Engineer: The target is a type II toxin-antitoxin system RelE/ParE family toxin from the Bacteroidota/Chlorobiota group.

Target sequence: MDESKSLVVEYTSKSLNNALEISSYLRNRFSQKEVDTFYQALSEFEKIINHYPKLYKESKRLKIRRAVLSKVLSVYYRITKNKIVIIAILDNRWDESNKIQK

Starting nanobody, numbered sequentially along the chain: DVQLVESGGGLVQPGGSLRLSCAASGRTVSDYTMGWFRQAPGKAREFVVAIGPDGRRYDAVSLEGRFTISRDNAKNTVYLQINSLRPEDTAVYYCASIRLNIRVTGGLPEFMQYWGQGTLVTVSS

Predicted structure:
Amino acid sequence: MDESKSLVVEYTSKSLNNALEISSYLRNRFSQKEVDTFYQALSEFEKIINHYPKLYKESKRLKIRRAVLSKVLSVYYRITKNKIVIIAILDNRWDESNKIQK
Amino acid sequence: DVQLVESGGGLVQPGGSLRLSCAASGRTVSDYTMGWFRQAPGKAREFVVAIGPDGRRYDAVSLEGRFTISRDNAKNTVYLQINSLRPEDTAVYYCASIRLNIRVTGGLPEFMQYWGQGTLVTVSS
Repeated sequence: MDESKSLVVEYTSKSLNNALEISSYLRNRFSQKEVDTFYQALSEFEKIINHYPKLYKESKRLKIRRAVLSKVLSVYYRITKNKIVIIAILDNRWDESNKIQK
Repeated sequence: DVQLVESGGGLVQPGGSLRLSCAASGRTVSDYTMGWFRQAPGKAREFVVAIGPDGRRYDAVSLEGRFTISRDNAKNTVYLQINSLRPEDTAVYYCASIRLNIRVTGGLPEFMQYWGQGTLVTVSS
């Protein structure tokens, strides 16, 4: 019953900046195809989590849930009163590149 | 690839109305947050209205509800209805999209994924 209802999905400024940085990295290092795949993965996650907001385990301390979308892509979110709030997005390809930087 | 083509701009008198169109190709508009932005001469590009894939609509409060976005999925097109036109509405109007269900507020054009070329609206007495 409640699975058929959708919650509003929102992105924090941090998570939107994560998406922008990742998409810019993917376009420069790979191609537009990888950028499109990245945004499609987030879009599919939005659809799934609207129906199953508690699908991923919640940390006790911070009430944050980690969705592992692929071998390289994770999304961190929390559930508030009427919203699903995406607070951070991690892509291992981009993160590995930034760790090489001094 | 998503391509967005705006049309319907032109010269109108104050108090008039105008409907802009944004025809999309390559992808279905109902999968995207679609938005209208505008850029007046010498000013930054600013948010006007948006509609998410869930159908929720958002508008800039300063525009007093004179701007309405709508979507026609059969034609893969979004529209901007502009009423009670004022000289300060003179600008190039841009259609933009992103494949996320985001609330576009506060003039965040850097987060949009695709942009049209723009259509000029001139309001002159």

Analyst: All the structures and outcomes here come from a structural model, so they are plausible predictions that no measurement has verified.

Engineer: The first round is R99→N in the binder's CDR3, where the arginine rests against target Q40 and S43. How does it stack up against the starting design on binding?

Analyst: Far behind it, by prediction, with no reliable placement on the target. In this setting, the shorter asparagine may not replace the packing that arginine supplies.

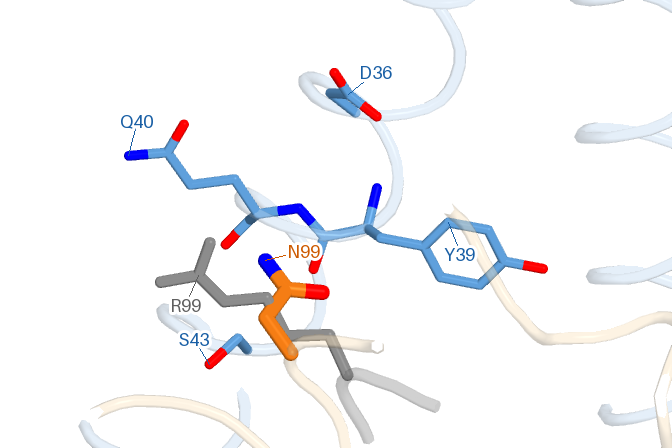
R99→N near target Y39, Q40 and S43, with the old side chain gray, the new one orange and target residues blue. Each close-up shows one of several predicted models, with close polar atoms joined by dashes; the text follows the consensus of the predictions, so the two can differ.

Engineer: Next come R99→G, L100→S, I102→V and Q113→N, all in CDR3. On the target, R99 touches Q40 and S43, L100 touches Y11, Y39 and L42, I102 meets Y11, and Q113 meets Y39. Is the interaction likely to be reinforced?

Analyst: No, likely badly undermined, and the docking becomes uncertain. Every side chain shrinks, which probably removes packing, though no single mutation can be blamed.

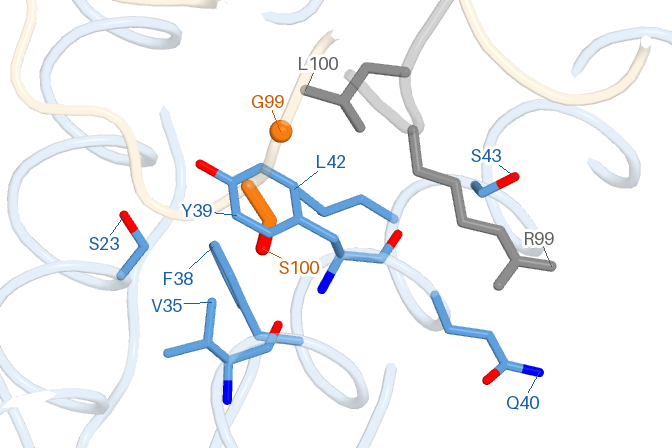
L100→S and R99→G, overlaid on the earlier pose, near target Y39, Q40, L42 and S43.

Engineer: Would L100→F alone be expected to raise or lower binding? That leucine sits against target Y11, Y39 and L42.

Analyst: Lower it sharply, most likely. No dependable pose emerges. Phenylalanine is also hydrophobic, but its rigid ring may not fit where leucine does.

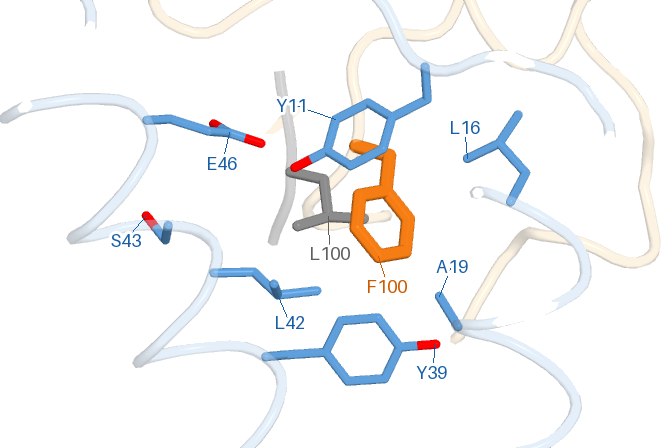
L100→F, overlaid on the earlier pose, near target Y11, Y39 and L42.

Engineer: How does R99→K, at the position touching target Q40 and S43, compare with the running best?

Analyst: It is predicted to fall behind, without a settled pose. Lysine keeps the positive charge, so charge alone seems not to be what this position needs.

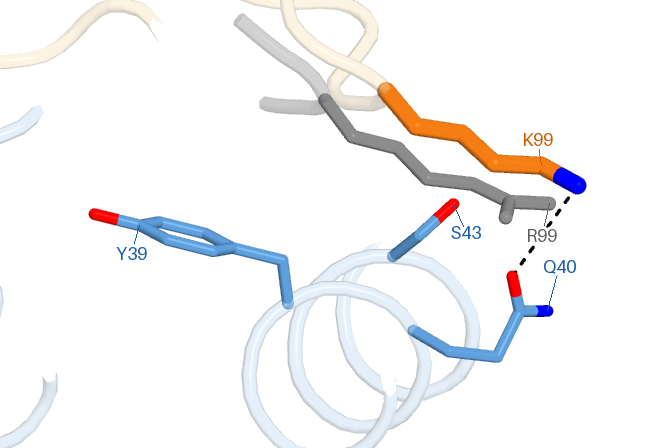
R99→K near target Y39, Q40 and S43.

Engineer: The binder's E110, in CDR3, only grazes target L20. Is E110→T likely to reinforce the interaction?

Analyst: No, it likely undermines it severely, leaving the placement unclear. So faint a contact doesn't explain the result.

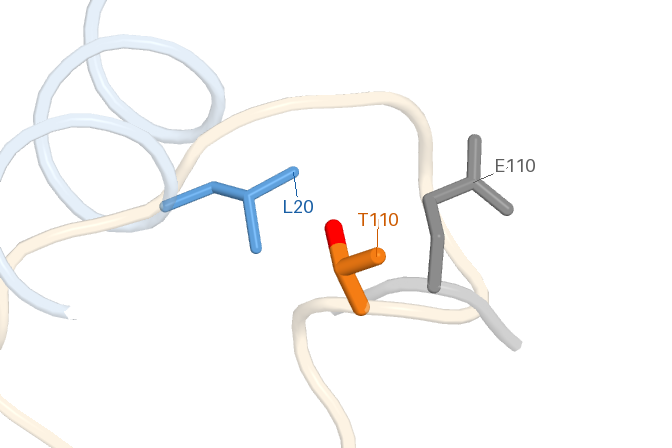
E110→T, overlaid on the earlier pose, near target L20.

Engineer: The backbone of binder N101 hydrogen-bonds to target E46. Would N101→Y be expected to raise or lower binding?

Analyst: Lower it greatly, most likely, and no trustworthy complex forms. Tyrosine has the same backbone atoms, so its bulk may be what disturbs the loop. The starting design remains the running best.

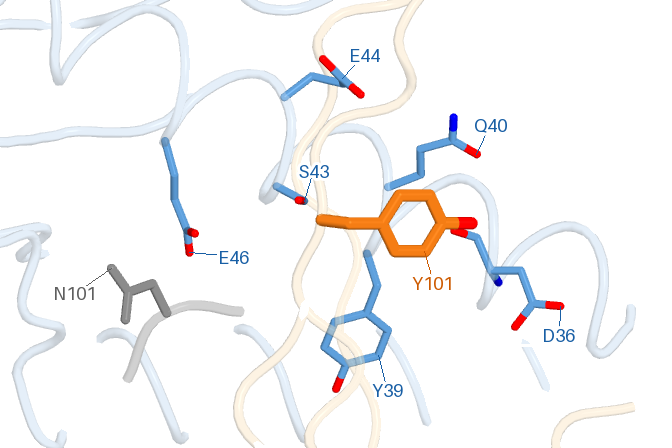
N101→Y, overlaid on the earlier pose, near target Q40, S43 and E46.

Engineer: This round combines G52→R in CDR2 with N101→L, G106→P and F111→L in CDR3. Neither glycine has a steady contact, N101 has its backbone bond to target E46, and F111 lies on target L16, N17 and L20. How does the variant stack up?

Analyst: Ahead in predicted binding, so it becomes the running best. R52 hydrogen-bonds to the backbone of target V9. L101 keeps the backbone bond and packs against target V9 and E46, while P106 makes no lasting contact. L111 nestles against target A19 and L20, and its backbone bonds to target Y39. The new hydrogen bonds may help, but the credit belongs to the set.

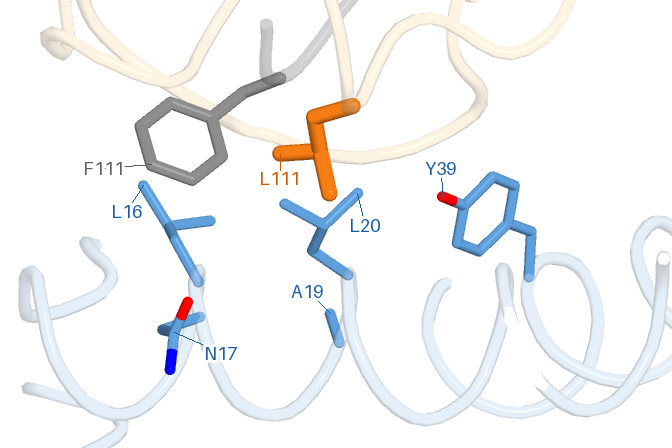
F111→L near target L16, N17, A19, L20 and Y39.

Engineer: On that design, take Y58→N in CDR2, R99→N and L101→N. Y58 has no steady contact. R99 now hydrogen-bonds to target Q40 and leans on Q40 and S43, and L101 meets target V9 and E46. Is the interaction likely to be reinforced?

Analyst: Yes, likely strongly reinforced, and all three are carried forward. N99 packs against target Y39, hydrogen-bonds to Q40 and adds a backbone bond to S43. N101 keeps the backbone bond to target E46, and N58 stays out of contact. Binder R52 trades its bond to target V9 for a salt bridge with E10, binder L100 gains target S43, and binder R56 loses its contact with target V8.

Asparagine's short amide plausibly suits the polar Q40 and S43 patch. Yet R99→N alone fared very poorly in the starting design, so any benefit apparently depends on the surrounding residues.

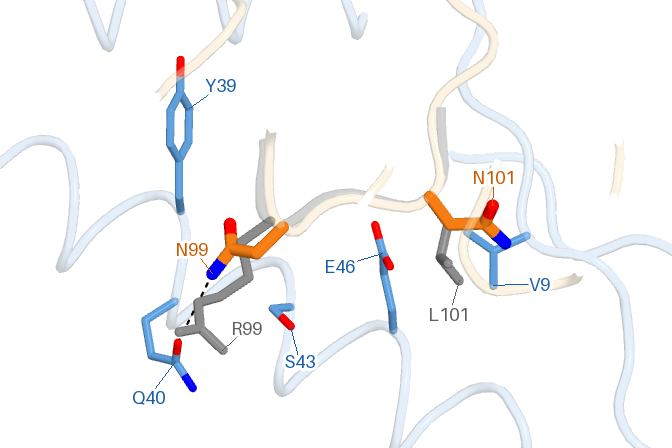
R99→N and L101→N near target V9, Y39, Q40, S43 and E46.

Engineer: Binder L111 touches target A19, L20 and Y39, with a backbone bond to Y39. Would L111→F be expected to raise or lower binding?

Analyst: Lower it, most likely. F111 keeps the bond and the contacts with target A19 and L20, but packs against L16 instead of Y39. This isolates leucine's advantage over phenylalanine here, perhaps a closer fit beside Y39.

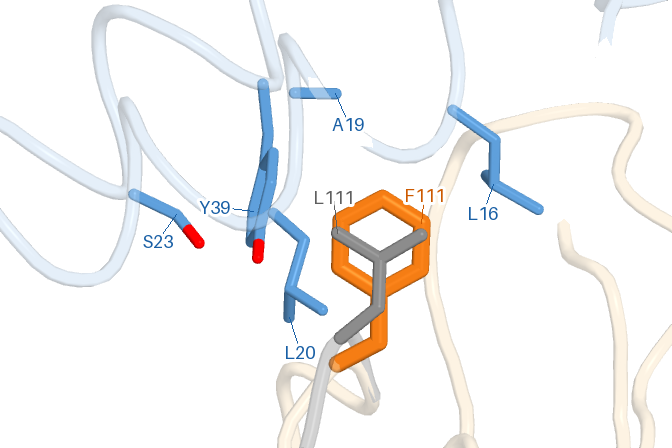
L111→F near target L16, A19, L20 and Y39.

Engineer: Binder L100 now lies against target Y39, L42, S43 and E46. How does L100→I compare with the running best?

Analyst: Behind it, in the prediction. I100 picks up target Y11 but loses S43, and binder L111 loses both its packing and its backbone bond with target Y39. Isoleucine branches closer to the backbone, which may shift the loop enough to unsettle a distant contact.

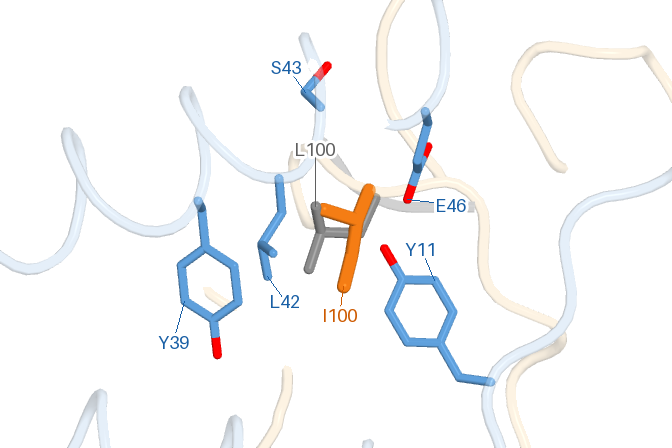
L100→I near target Y11, Y39, L42, S43 and E46.

Engineer: Next are R52→L and D54→G in CDR2, with R103→T in CDR3. R52 forms the salt bridge with target E10, while D54 and R103 just brush target V8 and L16, respectively. Is the interaction likely to be reinforced?

Analyst: No, likely heavily undermined. L52 and G54 make no steady contact, and T103 still only skims target L16. Leucine cannot pair with a glutamate, so the lost salt bridge is the natural suspect, though it isn't isolated.

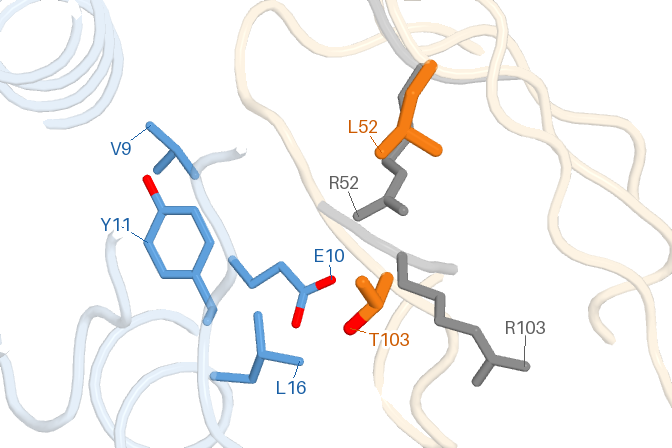
R52→L and R103→T near target V9, E10, Y11 and L16.

Engineer: Consider R57→T in CDR2, with N99→R, P106→S and P109→D in CDR3. Only N99 has steady contacts, with target Y39, Q40 and S43. Would these be expected to raise or lower binding?

Analyst: Lower it a great deal, most likely. R99 rests on target Q40 and S43 without the hydrogen bonds, and brings its positive charge close to target K47. The other three remain out of contact. Binder R103 takes over from R52 in pairing with target E10, while binder I102 and L111 lose target L16 and A19, respectively. Repulsion could contribute, as could a looser loop without the prolines.

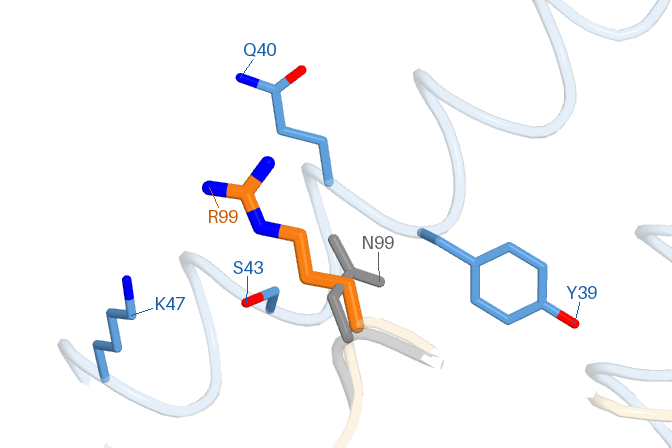
N99→R near target Y39, Q40, S43 and K47.

Engineer: How does P109→E alone stack up against the running best? The proline has no steady contact with the target.

Analyst: It is predicted to come out ahead, and it becomes the running best. E109 makes no steady contact either, so the contacts don't explain the gain. An effect on loop shape is only a guess.

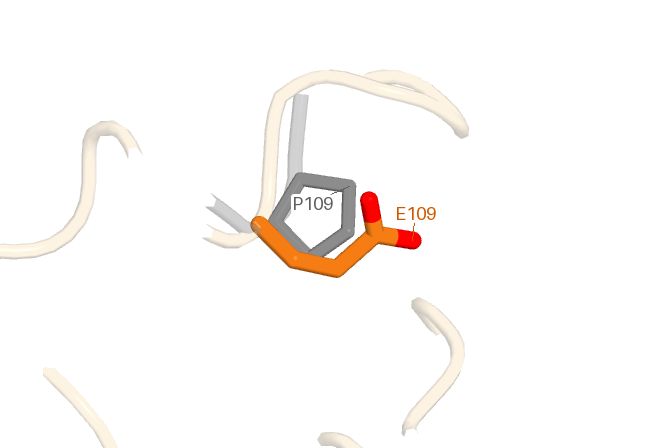
P109→E, with no target residue close enough to be drawn.

Engineer: From there, take I98→Y, L100→M and E110→A in CDR3. On the target, I98 touches Y39, L100 touches Y39, L42 and S43, and E110 grazes L20 and R27. Is the interaction likely to be reinforced?

Analyst: No, likely greatly undermined, with no reliable docking. Reshaping two side chains beside target Y39 may spoil the fit, but changing binder E110 was also costly on its own earlier.

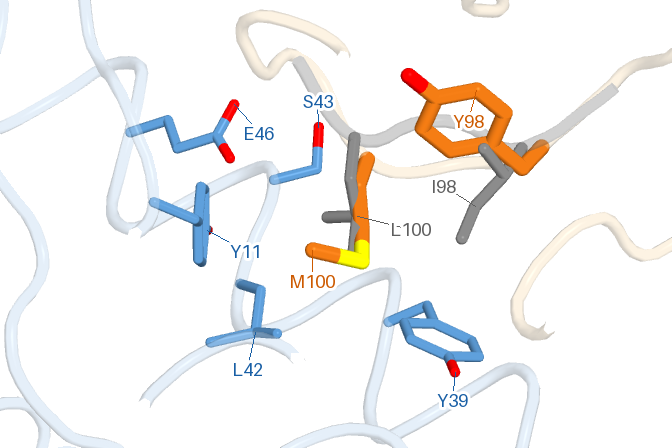
L100→M and I98→Y near target Y11, Y39, L42 and S43.

Engineer: Now R56→K in CDR2, with G107→N and L111→N in CDR3. In the running best, R56 also forms a salt bridge with target E10. G107 brushes target L20, and L111 engages target A19, L20 and Y39. Would binding be expected to rise or fall?

Analyst: Fall steeply, most likely, and the pose is uncertain. Lysine could in principle keep a salt bridge, whereas polar asparagine seems a poor match for the hydrophobic surface around target L20. Their effects can't be separated.

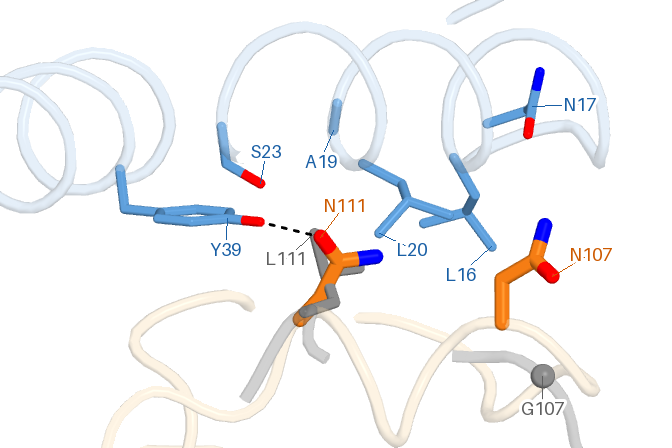
L111→N and G107→N near target A19, L20 and Y39.

Engineer: How do R52→P, R56→L, I102→A and L111→Y together compare with the running best? Both arginines pair with target E10, I102 rests on target Y11 and L16, and L111 on target A19, L20 and Y39.

Analyst: Far behind in predicted binding, with no convincing placement. The set removes both positive partners of target E10, trims a hydrophobic side chain and puts a ring at binder position 111. Any of these could hurt.

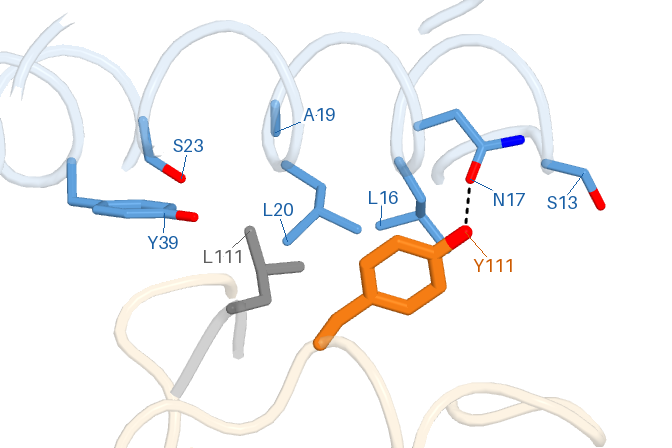
L111→Y near target L16, A19, L20 and Y39.

Engineer: Take N99→L, L100→F, L108→N and L111→F, all in CDR3. On the target, N99 bonds to Q40 and S43, L100 touches Y39, L42 and S43, L108 touches L16, and L111 meets A19, L20 and Y39. Is the interaction likely to be reinforced?

Analyst: No, likely severely undermined, and no dependable pose appears. Each phenylalanine was unfavorable alone in an earlier design. Losing the amide at 99 and the hydrophobic side chain at 108 may add to that.

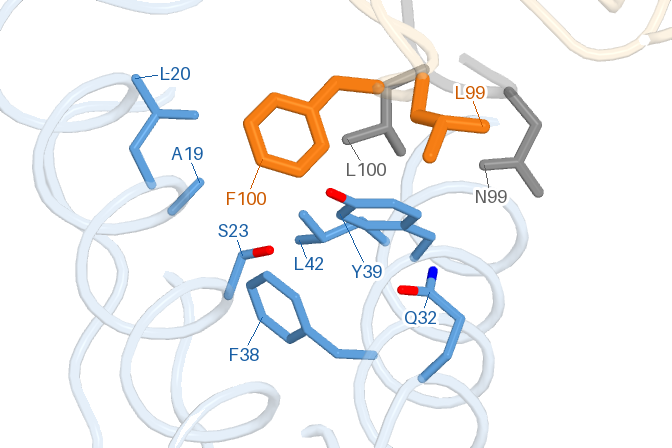
L100→F and N99→L near target A19, L20, Y39 and L42.

Engineer: Would L100→P be expected to raise or lower binding, given the leucine's contacts with target Y39, L42 and S43?

Analyst: Lower it drastically, most likely. The binder adopts a different pose, in which P100 has no steady target contact. Proline lacks leucine's reach and restricts the backbone, probably disrupting this stretch of the loop.

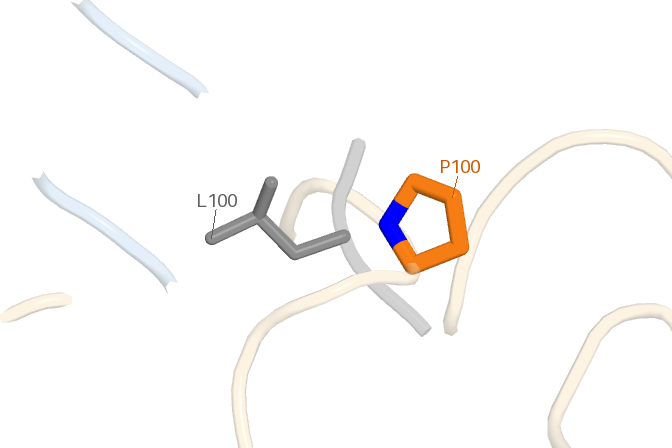
L100→P, with the old binder overlaid on the new pose and no target residue close enough to be drawn.

Engineer: Next are R56→G, L100→F, N101→T and L111→V. On the target, R56 pairs with E10, L100 touches Y39, L42 and S43, N101 bonds to E46 through its backbone, and L111 meets A19, L20 and Y39. How does this variant stack up?

Analyst: Far behind, by prediction, and its position on the target is unresolved. It removes a salt-bridge partner, repeats the phenylalanine at 100 and adds two side chains that branch near the backbone. The cause can't be narrowed to one.

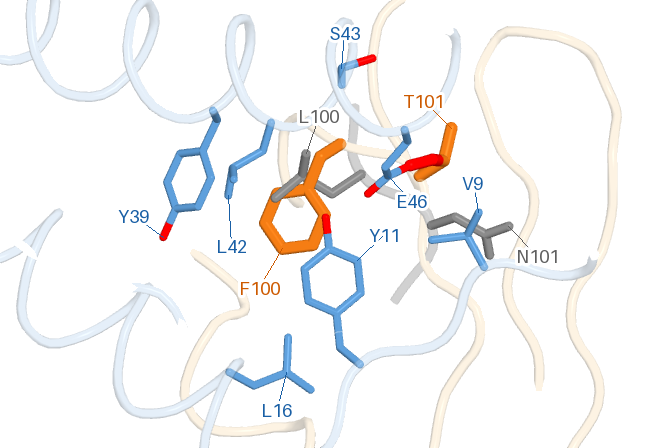
L100→F and N101→T near target Y39, L42, S43 and E46.

Engineer: Which design is best overall?

Analyst: The one from the P109→E round, which carries G52→R, Y58→N, R99→N, G106→P, P109→E and F111→L relative to the start. It is predicted to bind far better than the starting design, and its modelled interface is confident.

Final sequence: DVQLVESGGGLVQPGGSLRLSCAASGRTVSDYTMGWFRQAPGKAREFVVAIRPDGRRNDAVSLEGRFTISRDNAKNTVYLQINSLRPEDTAVYYCASINLNIRVTPGLEELMQYWGQGTLVTVSS

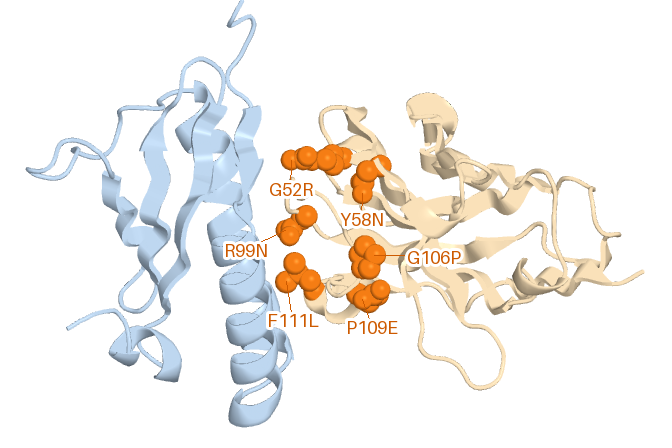
The whole final complex, with the target pale blue, the binder pale orange and side chains that differ from the start as orange spheres.

Engineer: What does this target want from a binder?

Analyst: The predictions favor a closely fitted hydrophobic CDR3 centered on target Y39. Leucine is preferred at binder position 100, against target Y39, L42 and S43, and at 111, against target A19, L20 and Y39. Binder I98 adds packing on target Y39, I102 on target Y11 and L16, and L108 on target L16.

Around that core, they favor polar partners. Binder N99 bonds to target Q40 and S43, though it is favored only alongside the other mutations. The backbones of binder N101 and L111 bond to target E46 and Y39, respectively, and binder Q113 bonds to target D36. In CDR2, arginines at 52 and 56 pair with target E10. Glutamates at binder positions 109 and 110 are also favored, for reasons the contacts don't reveal.

The predictions argue against phenylalanine at 100 or 111, isoleucine or proline at 100, and tyrosine at 101. Less certainly, because those mutations came in groups, they discourage removing the positive charges facing target E10 or placing one near target K47.